# Designing a minibinder against MltG

The target is MltG, a bacterial endolytic transglycosylase that cuts glycan strands of the cell wall. The site combines two loops with a neighboring helical surface, and the binder is an 85-residue helical miniprotein.

Target sequence: MMLAQYQFETLSLDYSFADGKGLSHYDILKIASLIEKEAYIADERALISAVIHNRLDIDMALGIDAALCYFLDKWENDLTLTDLETDTEYNTRLYAGLPPTPICNTGLASIEAALHPADVEYLYFVVNDSEKHTHAFANTLEEHERNISETK

Starting binder: SPSPVDRAGRLLSYGGIFSAAGLAALREFYETADLSPADRAELESLIAEIAAAIRARKGGRPVSESNSEIRERLRRLFERIRERQ

In silico complex, binder last:
Amino acid sequence: MMLAQYQFETLSLDYSFADGKGLSHYDILKIASLIEKEAYIADERALISAVIHNRLDIDMALGIDAALCYFLDKWENDLTLTDLETDTEYNTRLYAGLPPTPICNTGLASIEAALHPADVEYLYFVVNDSEKHTHAFANTLEEHERNISETK
Amino acid sequence: SPSPVDRAGRLLSYGGIFSAAGLAALREFYETADLSPADRAELESLIAEIAAAIRARKGGRPVSESNSEIRERLRRLFERIRERQ
């Protein structure tokens, strides 16, 4: 019942952007699951989606530790330096591309953001307000490093 | 301004070693850095091995133990170069 309703709702979505990029419906679920874990604020879903899509377009590793946390069954705060070296396709610091599976259940809002990324060139994001969990976004490594130095 | 080896290390940490972005960072480093002949040869070998690992993975091969050895050799190379600066 619940799975069938979920599938019906997702089938009514516009997949033309994904089709144009050769992304399957399953790939969209993977992307949505990454957005679900990374976006705390609704306004940032499309921006984080854009970073993911832009990195995929240039075969750049996604750098989303939530995927590694899923593989290791750990909380992000519990990751050790040794954990970050784990040689798995879920380690998006080592390998470009999507993880092999979705890493969590996703809501419709994250699926919609995966299908409709913001029209921006961003490749980087970093938390700039730990209480609000908002991010600063950047196109270049140099801009990103300035954003890092300006955060706590 | 960061040294060529520090720039390459940061690009790899964000782009990933086993990726086109990682290869681009290493090739830029190879072309721009002032390396000893031994370090230049090792880096050239690592670039070729990483490119081969990327092709194998795209061909459906799982990650292998050799990828861990490649990462360790690259780490040691970067450490050696940093120590000479």

One target loop presents Asp59, Met60 and Ala61. The other carries acidic Glu85, Asp87 and Glu89, followed by Leu94, Tyr95 and Ala96. A target helix adds Leu141, His144 and Glu145.

Every structure and binding outcome here is computed rather than measured. Each step mutates the parent sequence, meaning the best binder so far.

## 1. L11E, G15A, F18H, R84S

Q: Up, down or flat: predicted binding after these four mutations?

A: Up, and this variant becomes the parent sequence. His18 keeps the backbone hydrogen bonds to target Leu94 and Ala96, and packs against Leu94 as well as Tyr95. Glu11 and Ala15 preserve existing contacts, while position 84 has no steady partner. Binder Ser19 gains a hydrogen bond to target Asp59, though binder Ile17, Ser68 and Arg71 lose hydrogen bonds. No single mutation can take the credit.

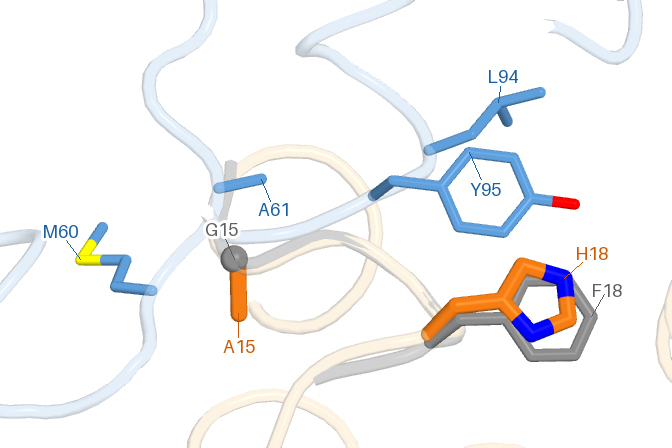
F18H and G15A, with old side chains gray, new ones orange, and target Met60, Ala61, Leu94 and Tyr95 blue. Dashes in these pictures mark polar contacts in a single prediction; the discussion ignores those that don't recur across predictions.

## 2. E11K, A15M, A20G, K58M

Q: Does this combination weaken predicted binding?

A: No, binding looks unaffected, and the parent stays. Met15 adds packing against target Met60, while Gly20 loses packing and Met58 a salt bridge, both with target Asp59. Lys11 only grazes target Leu141. Gains and losses may cancel.

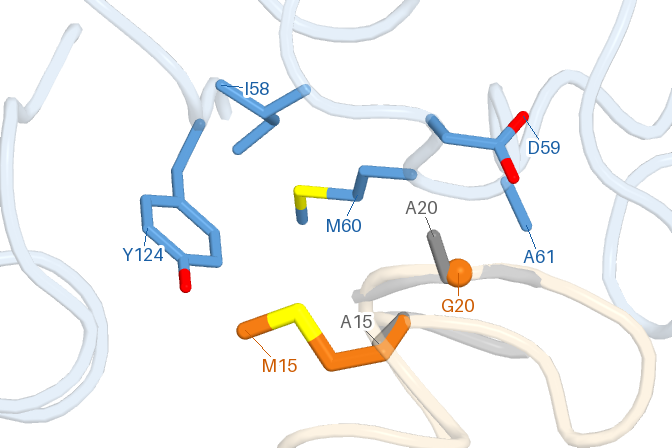
A15M and A20G beside target Asp59, Met60 and Ala61.

## 3. R10M

Q: True or false: the R10M variant and the parent are predicted to bind about equally?

A: True, so the parent is kept. In the binder's first helix, methionine trades arginine's salt bridge with target Glu145 for nonpolar contact with Leu141. Binder Tyr14 picks up a hydrogen bond to that glutamate, perhaps compensating.

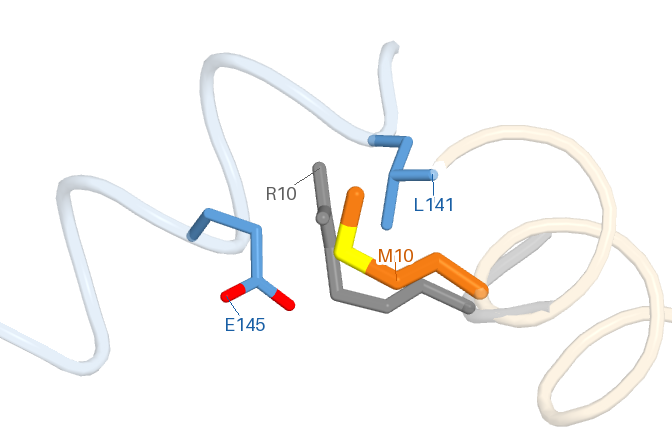
R10M with target Leu141 and Glu145.

## 4. A21L

Q: Should I expect A21L to leave binding intact, or change it?

A: Expect it intact; the parent stays. In the second helix, leucine repeats alanine's backbone bond to target Asp59 and its contact with Met60. Binder Ala20 loses a backbone bond, and the extra bulk brings no evident benefit.

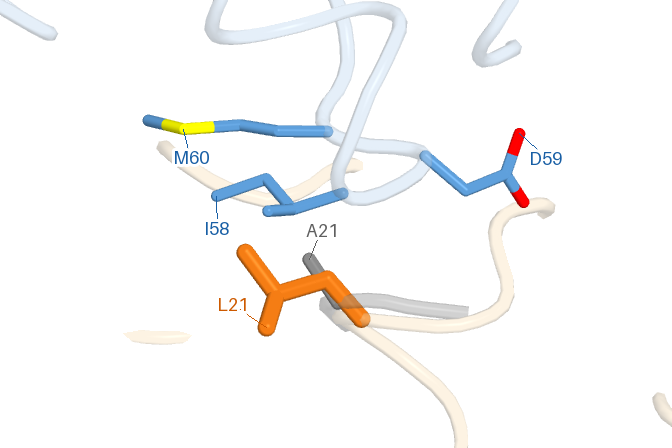
A21L near target Ile58, Asp59 and Met60.

## 5. S19T

Q: Is modelled binding up, down or flat after S19T?

A: Down, so serine stays. Threonine keeps the hydrogen bond to target Asp59 and adds contact with Ala61 and Tyr95. However, binder His18 loses its packing against target Leu94 and its backbone bond to Ala96. The added methyl group may nudge this closely fitted loop out of place.

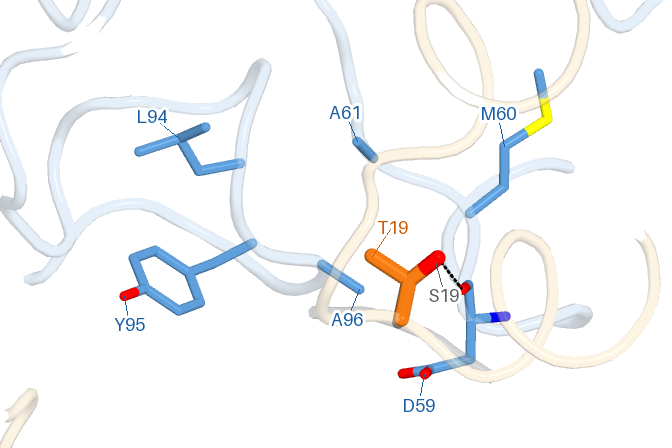
S19T among target Asp59, Ala61, Tyr95 and Ala96.

## 6. R10K, S19M, V63K, S64G

Q: Do these mutations weaken computed binding?

A: Yes, greatly, and they are dropped. No reliable binding arrangement emerges. Methionine could crowd the space Ser19 occupied, and lysine may poorly replace Val63 against target Tyr95, but the effects cannot be separated.

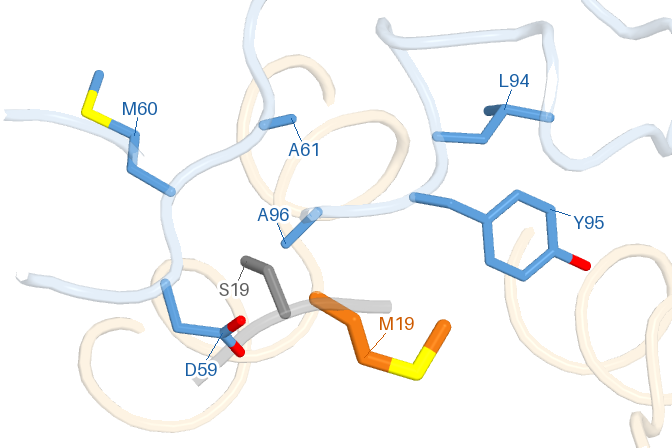
S19M overlaid on the parent's pose, near target Asp59 and Ala96.

## 7. G16I, S19Y, K58Y, R71F

Q: Claim: this variant and the parent bind about equally in the model. True or false?

A: False; it is predicted to bind far worse and is discarded. Its placement is uncertain. The mutations enlarge two binder loop residues and remove the positive charges that paired with target Asp59, Glu85 and Asp87. Either change could hurt.

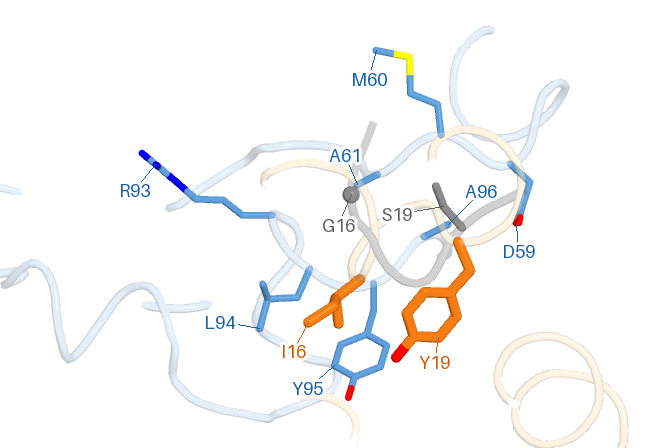
S19Y and G16I on the parent's pose, with target Asp59, Ala61, Arg93 and Leu94.

## 8. H18M

Q: Should I expect H18M to preserve binding or change it?

A: Expect a large change for the worse, so histidine stays. Methionine retains the backbone bonds and the contact with target Tyr95, but no longer rests against Leu94. A flat, polar ring may fit better than a flexible chain, although that lost contact hardly explains so large a drop.

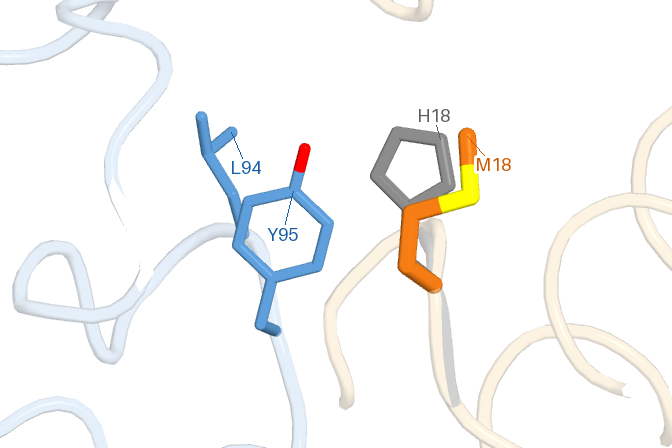
H18M beside target Leu94 and Tyr95.

## 9. A21I

Q: Up, down or flat: predicted binding after A21I?

A: Flat, and alanine is kept. Isoleucine reaches target Ile58 as well as Met60 but gives up the backbone bond to Asp59. As with leucine, more hydrophobic bulk seems to come at the cost of hydrogen bonding to that aspartate.

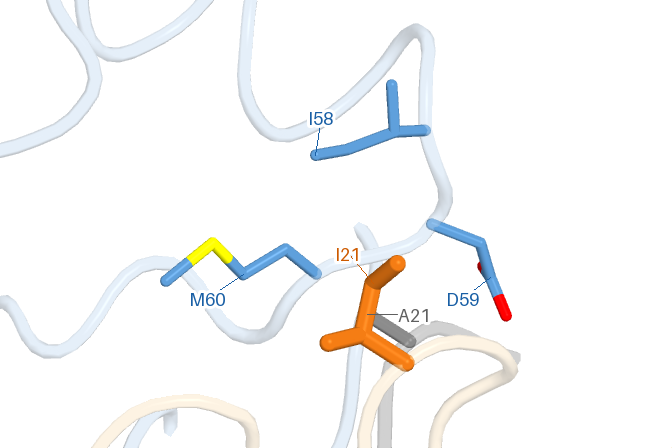
A21I with target Ile58, Asp59 and Met60.

## 10. R57F

Q: Does R57F weaken modelled binding?

A: Yes, so arginine stays. From the third helix, Arg57 lies against target Tyr95 and hydrogen-bonds to the Ala96 backbone. Phenylalanine contacts target Tyr95 and Glu89, but its ring cannot supply that bond, which probably accounts for the loss.

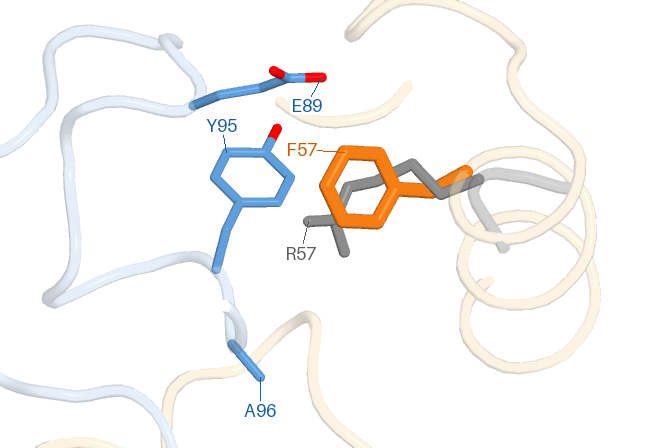
R57F near target Glu89, Tyr95 and Ala96.

## 11. S64R

Q: True or false: the S64R variant is predicted to bind about as well as the parent?

A: True, and the parent stands. Both side chains merely brush target Asp87 from a binder loop. The added positive charge forms no salt bridge despite its acidic neighbor.

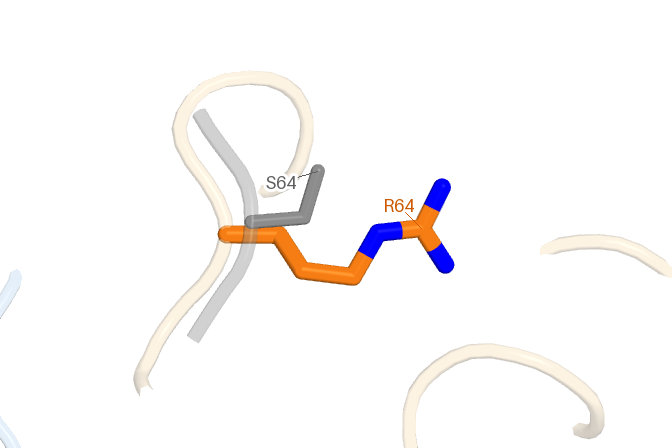
S64R, with no target residue close enough to draw.

## 12. E11D, Y14W, R57N, N67D

Q: Should I expect this set to leave binding intact, or change it?

A: Expect much weaker binding; the set is rejected. The model finds no dependable fit. Tryptophan may be too large for Tyr14's place against target Tyr124, Leu141 and His144. Replacing binder Arg57 and Asn67 also puts hydrogen bonds to target Ala96 and Tyr95 at risk.

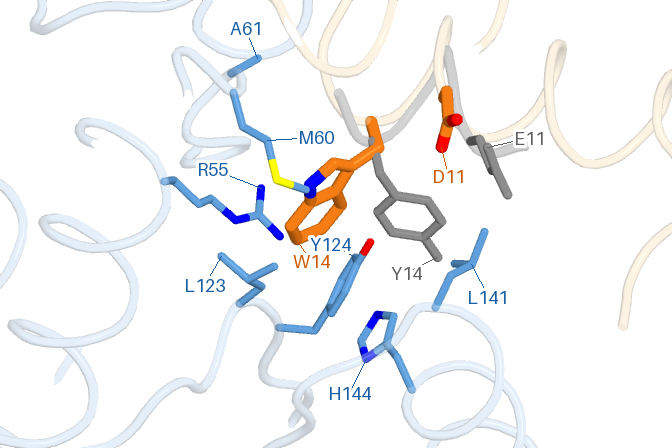
Y14W and E11D on the parent's pose, beside target Tyr124, Leu141 and His144.

## 13. R10G, Y14F, S19N, A20L

Q: Does computed binding go up, go down or stay flat with these four?

A: Far down, leaving the parent in place. The variant's contacts cannot be trusted. Gly10 removes the charge that paired with target Glu145 and may loosen the first helix, while Asn19 and Leu20 could disturb bonding to target Asp59.

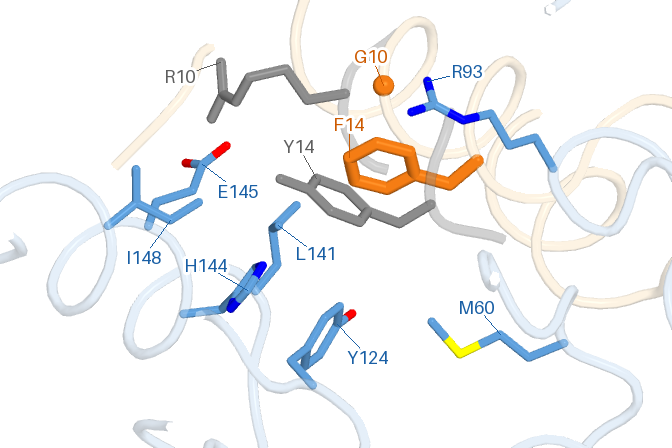
Y14F and R10G on the parent's pose, with target Tyr124, Leu141 and Glu145.

## 14. G16P, S19H, R57N, R71G

Q: Is this combination predicted to weaken binding?

A: Yes, severely, and it is set aside. No convincing complex is modelled. Proline may constrain the binder loop, histidine may crowd it, and two interface arginines disappear, so the cause remains open.

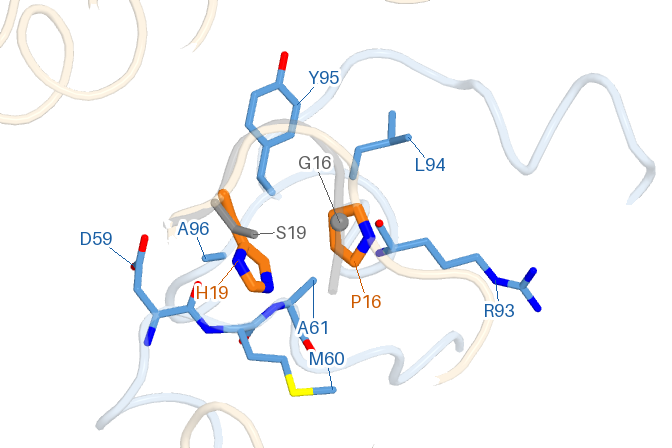
S19H and G16P on the parent's pose, near target Asp59, Ala61 and Leu94.

## 15. A15D

Q: Claim: the A15D variant matches the parent in predicted binding. True or false?

A: False; it fares far worse, and alanine stays. Ala15 bonds backbone to backbone with target Ala61, whereas the variant has no reliable placement. Glycine and methionine both allowed that bond, suggesting the trouble is burying a negative charge rather than size alone.

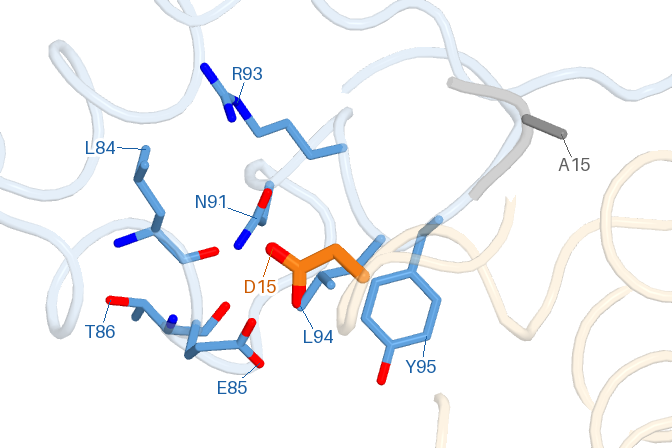
A15D on the parent's pose, with target Glu85, Arg93 and Leu94.

## 16. G16K, H18W, S19A, A20L

Q: Should I expect binding to hold or change with these mutations?

A: Expect a steep decline, so none is kept. Where this variant sits is unclear. Ala19 lacks serine's hydrogen-bonding hydroxyl, and three larger side chains may obstruct the close backbone approach to both target loops.

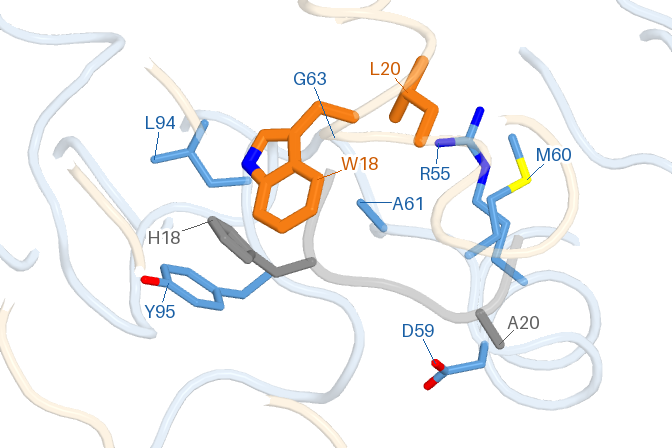
A20L and H18W on the parent's pose, beside target Asp59, Leu94 and Tyr95.

## 17. R71H

Q: Up, down or flat: modelled binding after R71H?

A: Down, and arginine remains. In the fourth helix, histidine still touches target Leu94 but loses the salt bridges to Glu85 and Asp87. Shorter and mostly uncharged, it seems poorly suited to this acidic patch.

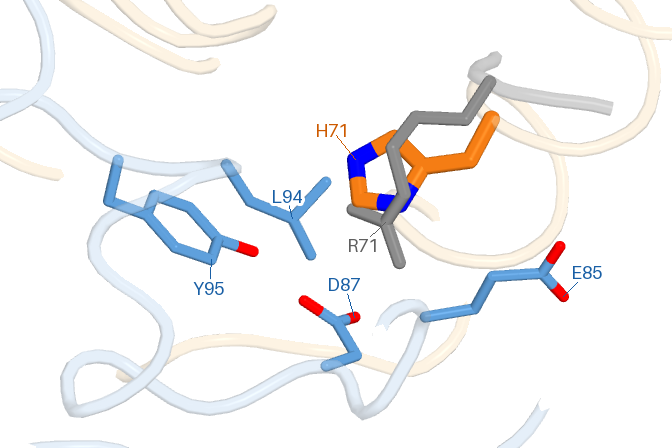
R71H with target Glu85, Asp87 and Leu94.

## 18. V63L

Q: Does V63L weaken predicted binding?

A: No, it strengthens it, and the mutation is kept. From its binder loop, leucine preserves valine's contacts with target Glu89 and Tyr95 and also reaches Thr88. Its extra length probably covers this surface more fully.

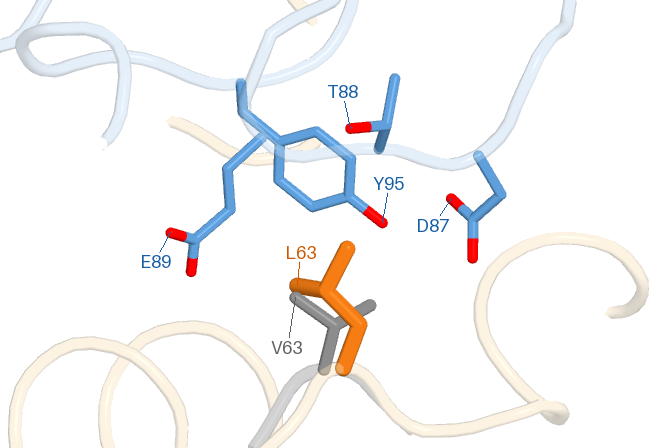
V63L against target Thr88, Glu89 and Tyr95.

## What the predictions favor

The best design carries L11E, G15A, F18H, V63L and R84S. Its interface is confidently modelled, and it is predicted to bind far better than the start.

Final binder: SPSPVDRAGRELSYAGIHSAAGLAALREFYETADLSPADRAELESLIAEIAAAIRARKGGRPLSESNSEIRERLRRLFERIRESQ

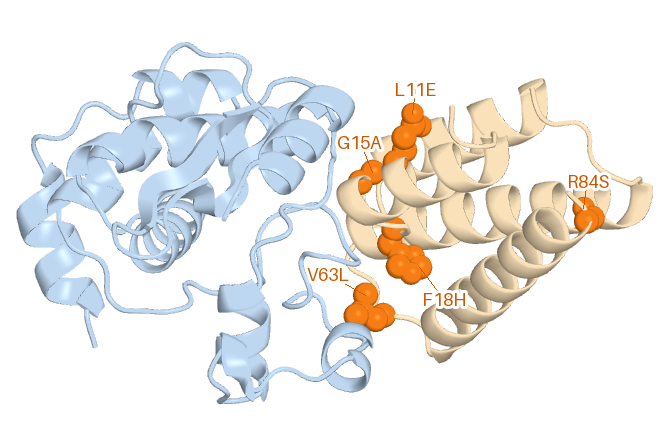
The final complex, with the target pale blue, the binder pale orange and mutated side chains as orange spheres.

The predictions favor a binder whose backbone hydrogen-bonds to both target loops through positions 15, 18, 20 and 21. Histidine suits position 18 and serine 19, while alanine suffices at 15, 20 and 21. Around this core, they favor Arg57 for the target's Ala96 backbone, Arg71 for its acidic patch, and nonpolar Leu63 against its Thr88 and Tyr95. Binder Tyr14 covers the target helix, although it is never mutated alone.

Binder positions 10, 21 and 64 tolerate the single mutations tried, without gain. The predictions argue against aspartate at 15, methionine at 18, even the modest extra bulk of threonine at 19, and giving up the polar contacts of Arg57 or Arg71.